User: What chemical problem does a nanobody face on Cmr5, the CRISPR type III-B/RAMP module-associated protein from the Terrabacteria group?

Expert: The site is helical and mixes large aromatic side chains with charged and polar ones. A binder has to cover the rings while accommodating the polar groups between them. Every structure and change in binding described here is computed, and none is measured.

User: These are the starting sequences, numbered sequentially along each chain rather than by an antibody scheme.

Target: MKTKKAARAALTAAREAYLSDMQWLRDRYGIIPEPEPHLLKATLLSALAAVEHDDLPSLQQAVQGFDSLHRDILARITWELLEQSKRSLKGLRESDPELFEDKLKLWNKASWAFTTARFRKTMAKYREAIQTVTKV

Nanobody: QVQLVESGGGLVQAGGSLRLSCVVSGSIPSTYIMGWYRQAPGKQRELVAAITSSGYPNYVDSVKGRFTISKDNAKKTVYLQMNSLKPEDTADYFCNLRRGPGASDDVWGQGTQVTVSS

Folding the sequences together gives this model.
């Protein structure tokens, strides 16, 4: 984004994408997102600077702030779900081996989506990981 | 303090094989993902393969059927068996241990060079 007009549009889009995913987590899964406080504060300060200065560097930094916050919260929620769901598998191999294998396949699929999301820095793969691991 | 040490790289002819090792020193949590990544000169580091704490492997499409990731829990070691090597596989190979969702939860090795001659 090389113009102020494009940067303003990108900032609006980044903020709305972040808020949309936070609402999706609440509505679909009952998950209340808790952003990392220092990252949230830094993101909000950069957004205020973008409003006050309305210049290309401030707008671009605010876009990067929302993107970073968005990736961070999705990654943290995905990891928490991976840990919780893995714990729920303890003992299942002995009591219900067929169900255990089905659940383990989902857990591993979600783990792979998480790994690729981290590498590719894509929100879509984090969402896929969350959708998959919530079936465990 | 957790450290990763890769070994097993070298020069090999196309069609040949190499086995990389990654030894973990220090404590490993019960939930983790370990992986192999590679970086060719002038290119971005890319994911090659990953293995979960449960022992389940996954691969990127370009190495499926040729590479095998495995682990030995007693030795705290992860392996990458690389068969049918191609010149395109030439890169620095890095081991990674992921212990959490953030970059600060990653541990990286220093890498081992693999060179595949045609």

What does N58→L in the binder's CDR2 do?

Expert: The design is less likely to bind, by the model. Leucine rests on target W112 as asparagine does, while binder I33 loses target W79 and binder L47 loses target T116. The branched, nonpolar side chain may shift the neighbouring packing.

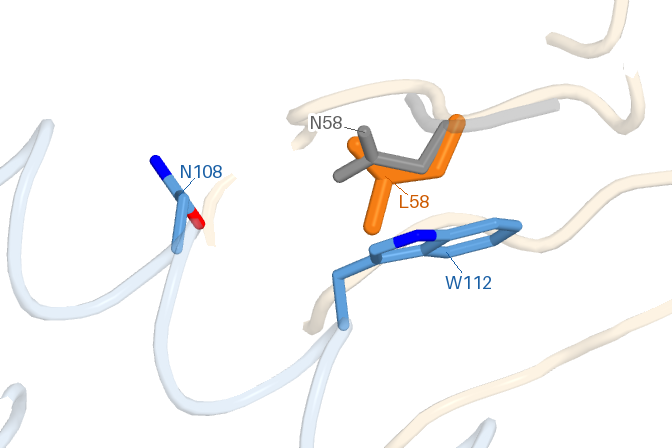
N58→L beside target N108 and W112, with the old side chain gray, the new one orange and target residues blue. In every panel, a dashed line is a polar contact in that particular model; the text follows the consensus of the predictions, so the two can differ.

User: What about P101→L in CDR3?

Expert: Binding becomes less likely in the model. Proline lies against target A75, R76 and W79, and its backbone hydrogen-bonds to target R118. Leucine keeps that packing and reaches target F114, but the hydrogen bond disappears, as does binder D106's salt bridge to R118. Proline's rigid ring probably helps shape the loop.

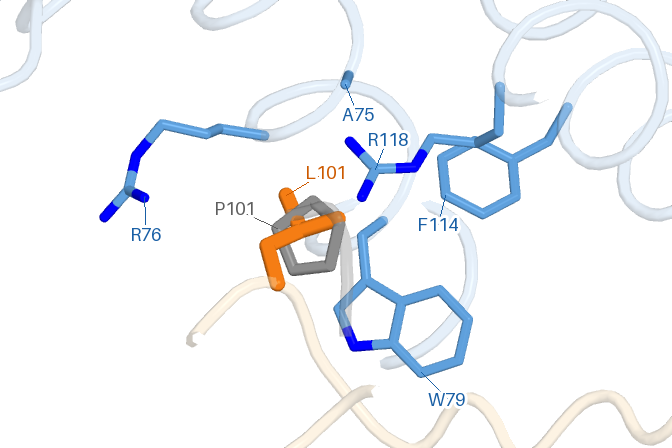
P101→L with target A75, R76, W79, F114 and R118.

User: And G100→Y, next door?

Expert: The model makes this design far less likely to bind. Glycine only grazes target W79 and F114, and with tyrosine no reliable pose emerges. The loop may need glycine's small size or its unusual backbone freedom.

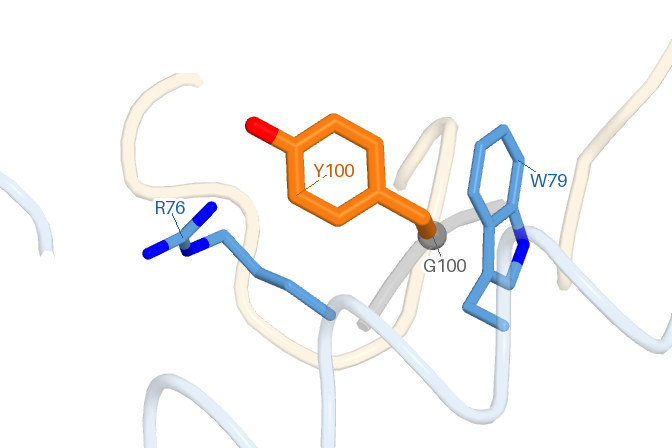
G100→Y with target R76 and W79.

User: How does A103→G, also in CDR3, fare?

Expert: The predicted chance of binding is about the same. Both residues just brush target R118, so the methyl group seems to contribute little, though binder L47 loses touch with target T116. The starting design remains the running best.

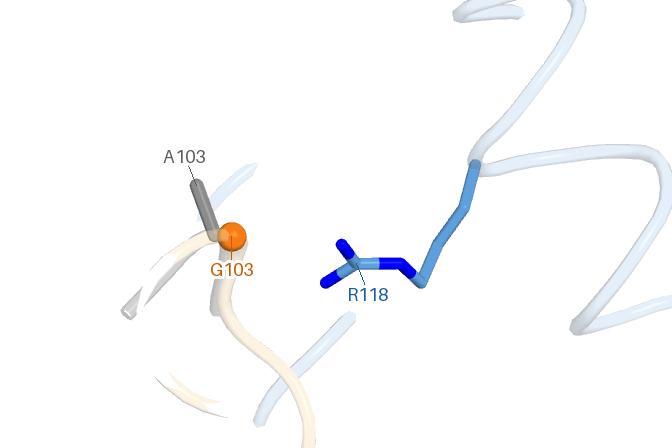
A103→G near target R118.

User: What happens with N58→S?

Expert: By the model, it is about as likely to bind as the start. Serine still meets target W112, although binder P101 loses its backbone bond to target R118. Set beside leucine, this suggests that position 58 prefers a small polar residue.

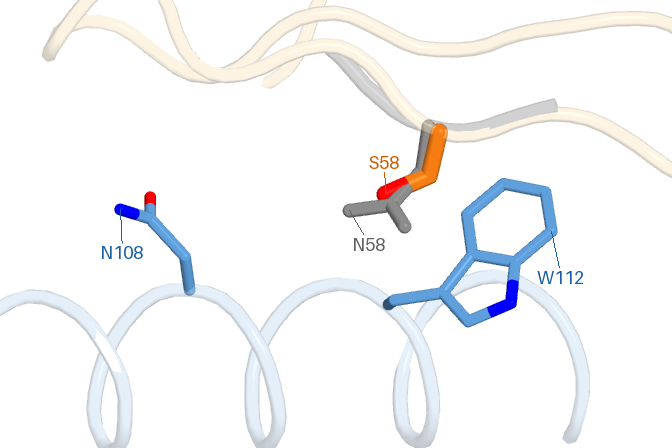
N58→S with target N108 and W112.

User: And D106→Q in CDR3?

Expert: This design is more likely to bind, by the model, and becomes the running best. Aspartate forms a salt bridge with target R118, whereas glutamine makes no lasting target contact. The contacts don't explain the gain, although an exposed salt bridge can be worth little once the cost of shedding water is paid.

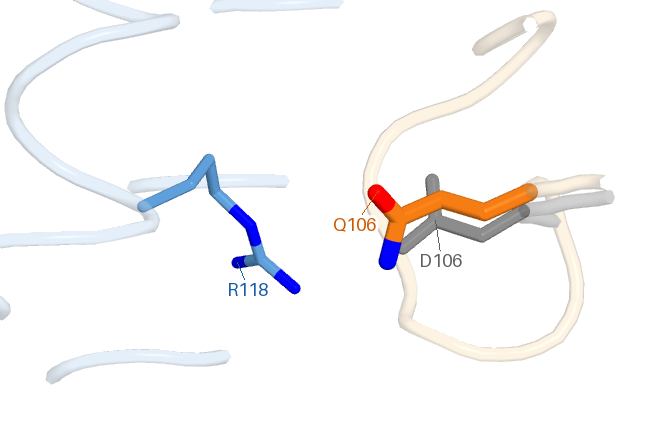
D106→Q near target R118.

User: On that background, what does S54→M in CDR2 do?

Expert: It leaves the modelled likelihood of binding essentially unchanged and is not kept. Serine's hydrogen bond to target N108 gives way to methionine's packing against target K86, F100, L104 and W107. The two kinds of contact appear to be an even trade.

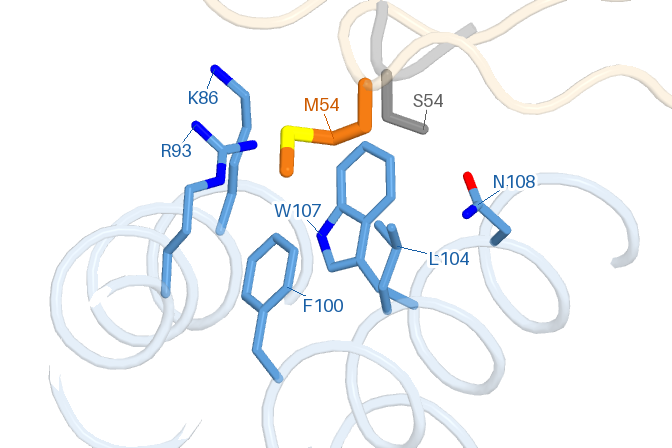
S54→M among target K86, R93, F100, L104, W107 and N108.

User: What about S54→R?

Expert: Binding is far less likely, by the model. Arginine lies against target L104 and W107, and binder I33 picks up target F114, but the bond to target N108 is gone. Methionine gives up that bond without harm, so the likelier problem is a positive charge on a greasy patch near target K86.

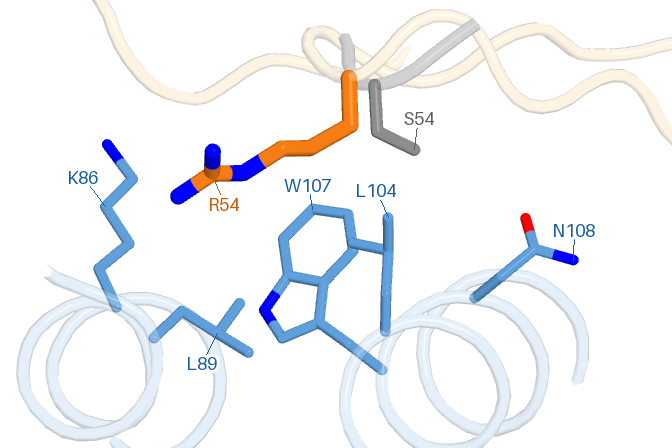
S54→R among target K86, L89, L104, W107 and N108.

User: How does G100→K fare?

Expert: The model rates it far less likely to bind. Glycine's light touch on target W79 gives way to a complex that cannot be placed with confidence. A flexible side chain apparently suits this position no better than a ring does.

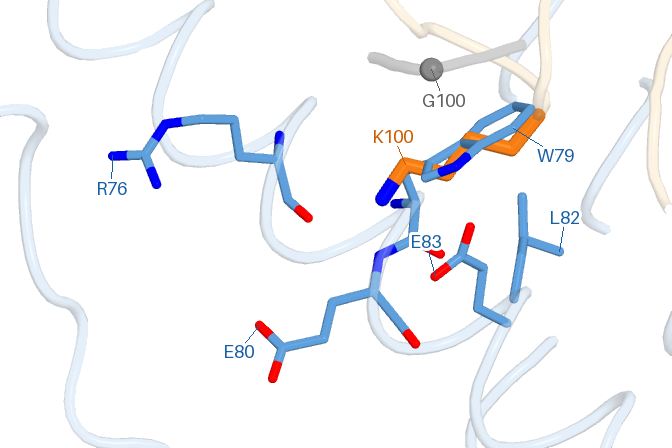
G100→K laid onto the earlier design's pose, with target R76, W79, E80, L82 and E83.

User: And R98→Q in CDR3?

Expert: The design is more likely to bind in the model, making D106→Q/R98→Q the running best. Arginine packs against target W79, F114 and R118, which puts two positive charges close together. Glutamine instead hydrogen-bonds to target T115 and R118. The backbone of binder G100 now bonds to R118 too, and binder Q106 settles against it, while binder L47 loses target T116. Replacing repulsion with hydrogen bonds plausibly accounts for the gain.

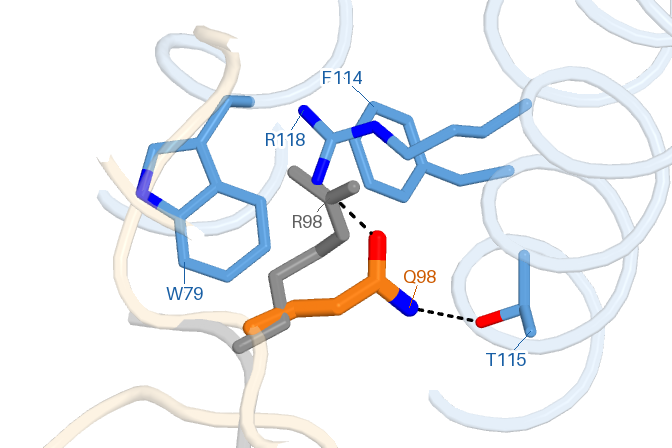
R98→Q with target W79, F114, T115 and R118.

User: What does Y56→V in CDR2 do?

Expert: It makes the design less likely to bind, by the model. Both side chains rest on target N108, so the contacts offer no clear reason. Tyrosine's broad ring may simply cover that residue better.

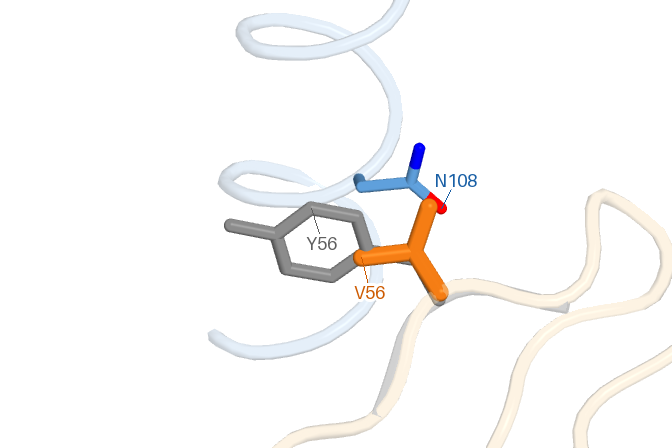
Y56→V beside target N108.

User: And T31→S in CDR1?

Expert: Here the model finds binding less likely. Threonine packs against target W79 and E83, while serine only hydrogen-bonds to E83. Elsewhere, binder I33 gains target F114 and binder E46 loses target F119. Threonine's methyl group seems to be worth more than the new bond.

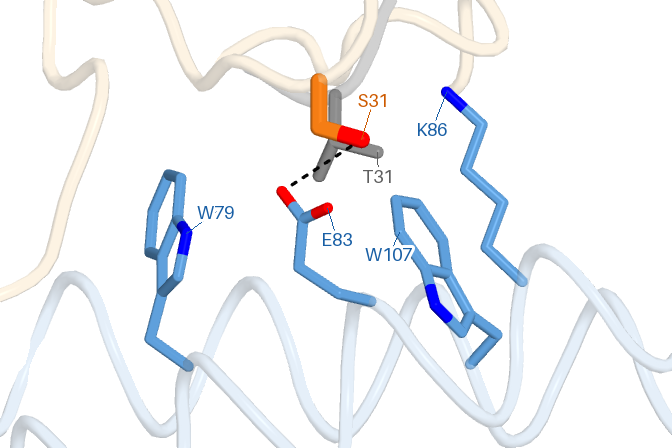
T31→S with target W79, E83, K86 and W107.

User: What about G100→D?

Expert: This design is far less likely to bind, by the model. Glycine's backbone bonds to target R118 in the running best, but aspartate yields no dependable pose. With aromatic, positive and negative replacements all faring badly, limited room or backbone geometry is a better explanation than charge.

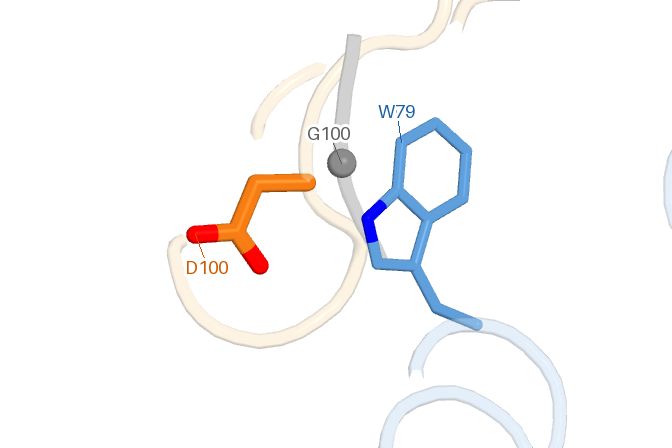
G100→D near target W79.

User: How does Y32→E in CDR1 fare?

Expert: The predicted likelihood of binding falls. Either residue only skims target W79, but binder Q98 trades its hydrogen bonds to target T115 and R118 for packing on W79 and F114, and binder G100 loses its bond to R118. Tyrosine may act indirectly, by supporting CDR3.

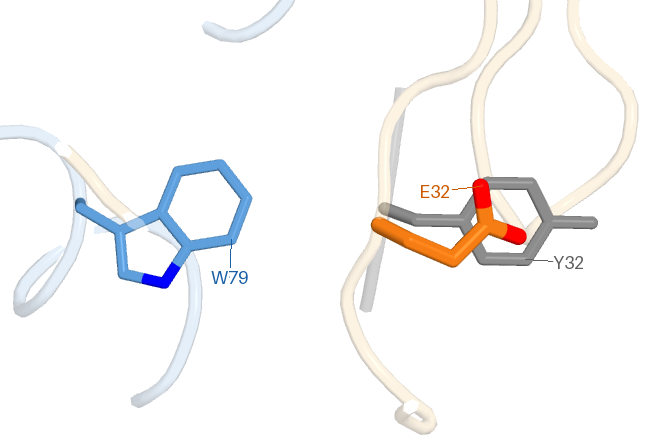
Y32→E near target W79.

User: And Q106→Y?

Expert: By the model, this design is more likely to bind, and it becomes the running best. Tyrosine lies against target R118 as glutamine does, but an aromatic face can offer arginine a cation–π interaction. Binder Q98 adds packing on target W79 and F114, and binder R45 reaches target F119. These gains seem to outweigh the lost contacts of binder I33, E46 and V60 with target W79, F119 and W112, respectively.

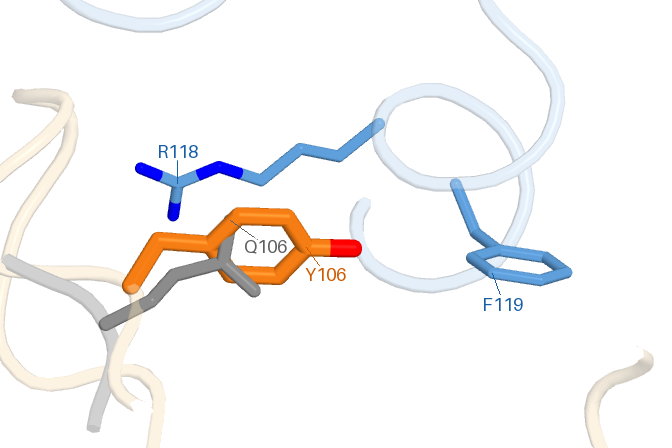
Q106→Y with target R118 and F119.

User: What does G100→D do with that tyrosine in place?

Expert: Binding is again far less likely in the model. Aspartate merely grazes target W79, and the backbone bonds from binder positions 100 and 101 to target R118 both vanish. Binder Q98 leaves target W79 and F114, though binder I33 regains W79. This fits the idea that a side chain here distorts the loop.

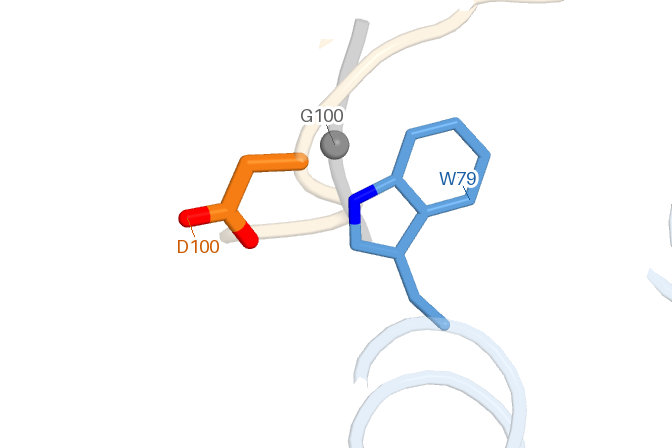
G100→D near target W79, in the design carrying binder Y106.

User: Which design is best overall?

Expert: It carries R98→Q/D106→Y, with position 106 reached by way of glutamine. By the model, it is far more likely to bind than the start, and its interface is predicted with confidence.

Final nanobody: QVQLVESGGGLVQAGGSLRLSCVVSGSIPSTYIMGWYRQAPGKQRELVAAITSSGYPNYVDSVKGRFTISKDNAKKTVYLQMNSLKPEDTADYFCNLQRGPGASDYVWGQGTQVTVSS

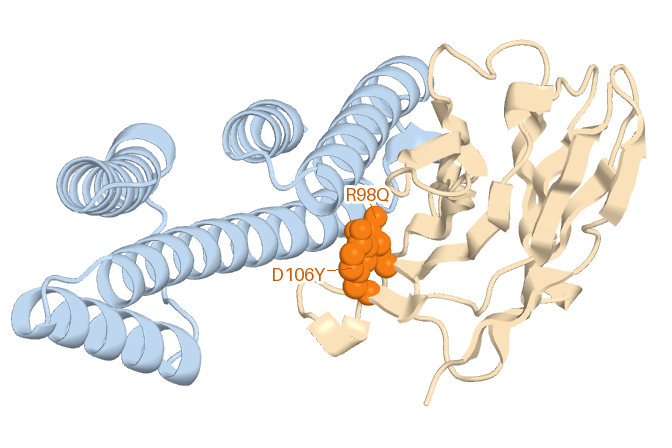
The final complex, with the target pale blue, the binder pale orange and side chains that differ from the start as orange spheres.

User: So what does this target want from a binder?

Expert: The predictions favor surrounding target R118 with neutral partners: glutamine at binder 98, tyrosine at 106 and the backbone of G100, P101 and G102. They favor keeping glycine at 100 and proline at 101, whose ring sits on target A75, R76 and W79.

In CDR1 and CDR2, they favor T31 against target W79 and E83, Y32 as likely loop support, Y56 over target N108 and a small polar residue at 58 beside target W112. Binder 54 accepts serine or methionine, and 103 accepts alanine or glycine. The framework's Y37, R45, L47 and W108 cover target F119, though no mutation tests them.

The predictions argue against arginine at binder 54 or 98, leucine at 58 or 101, glutamate at 32, shrinking 31 or 56, and replacing glycine at 100.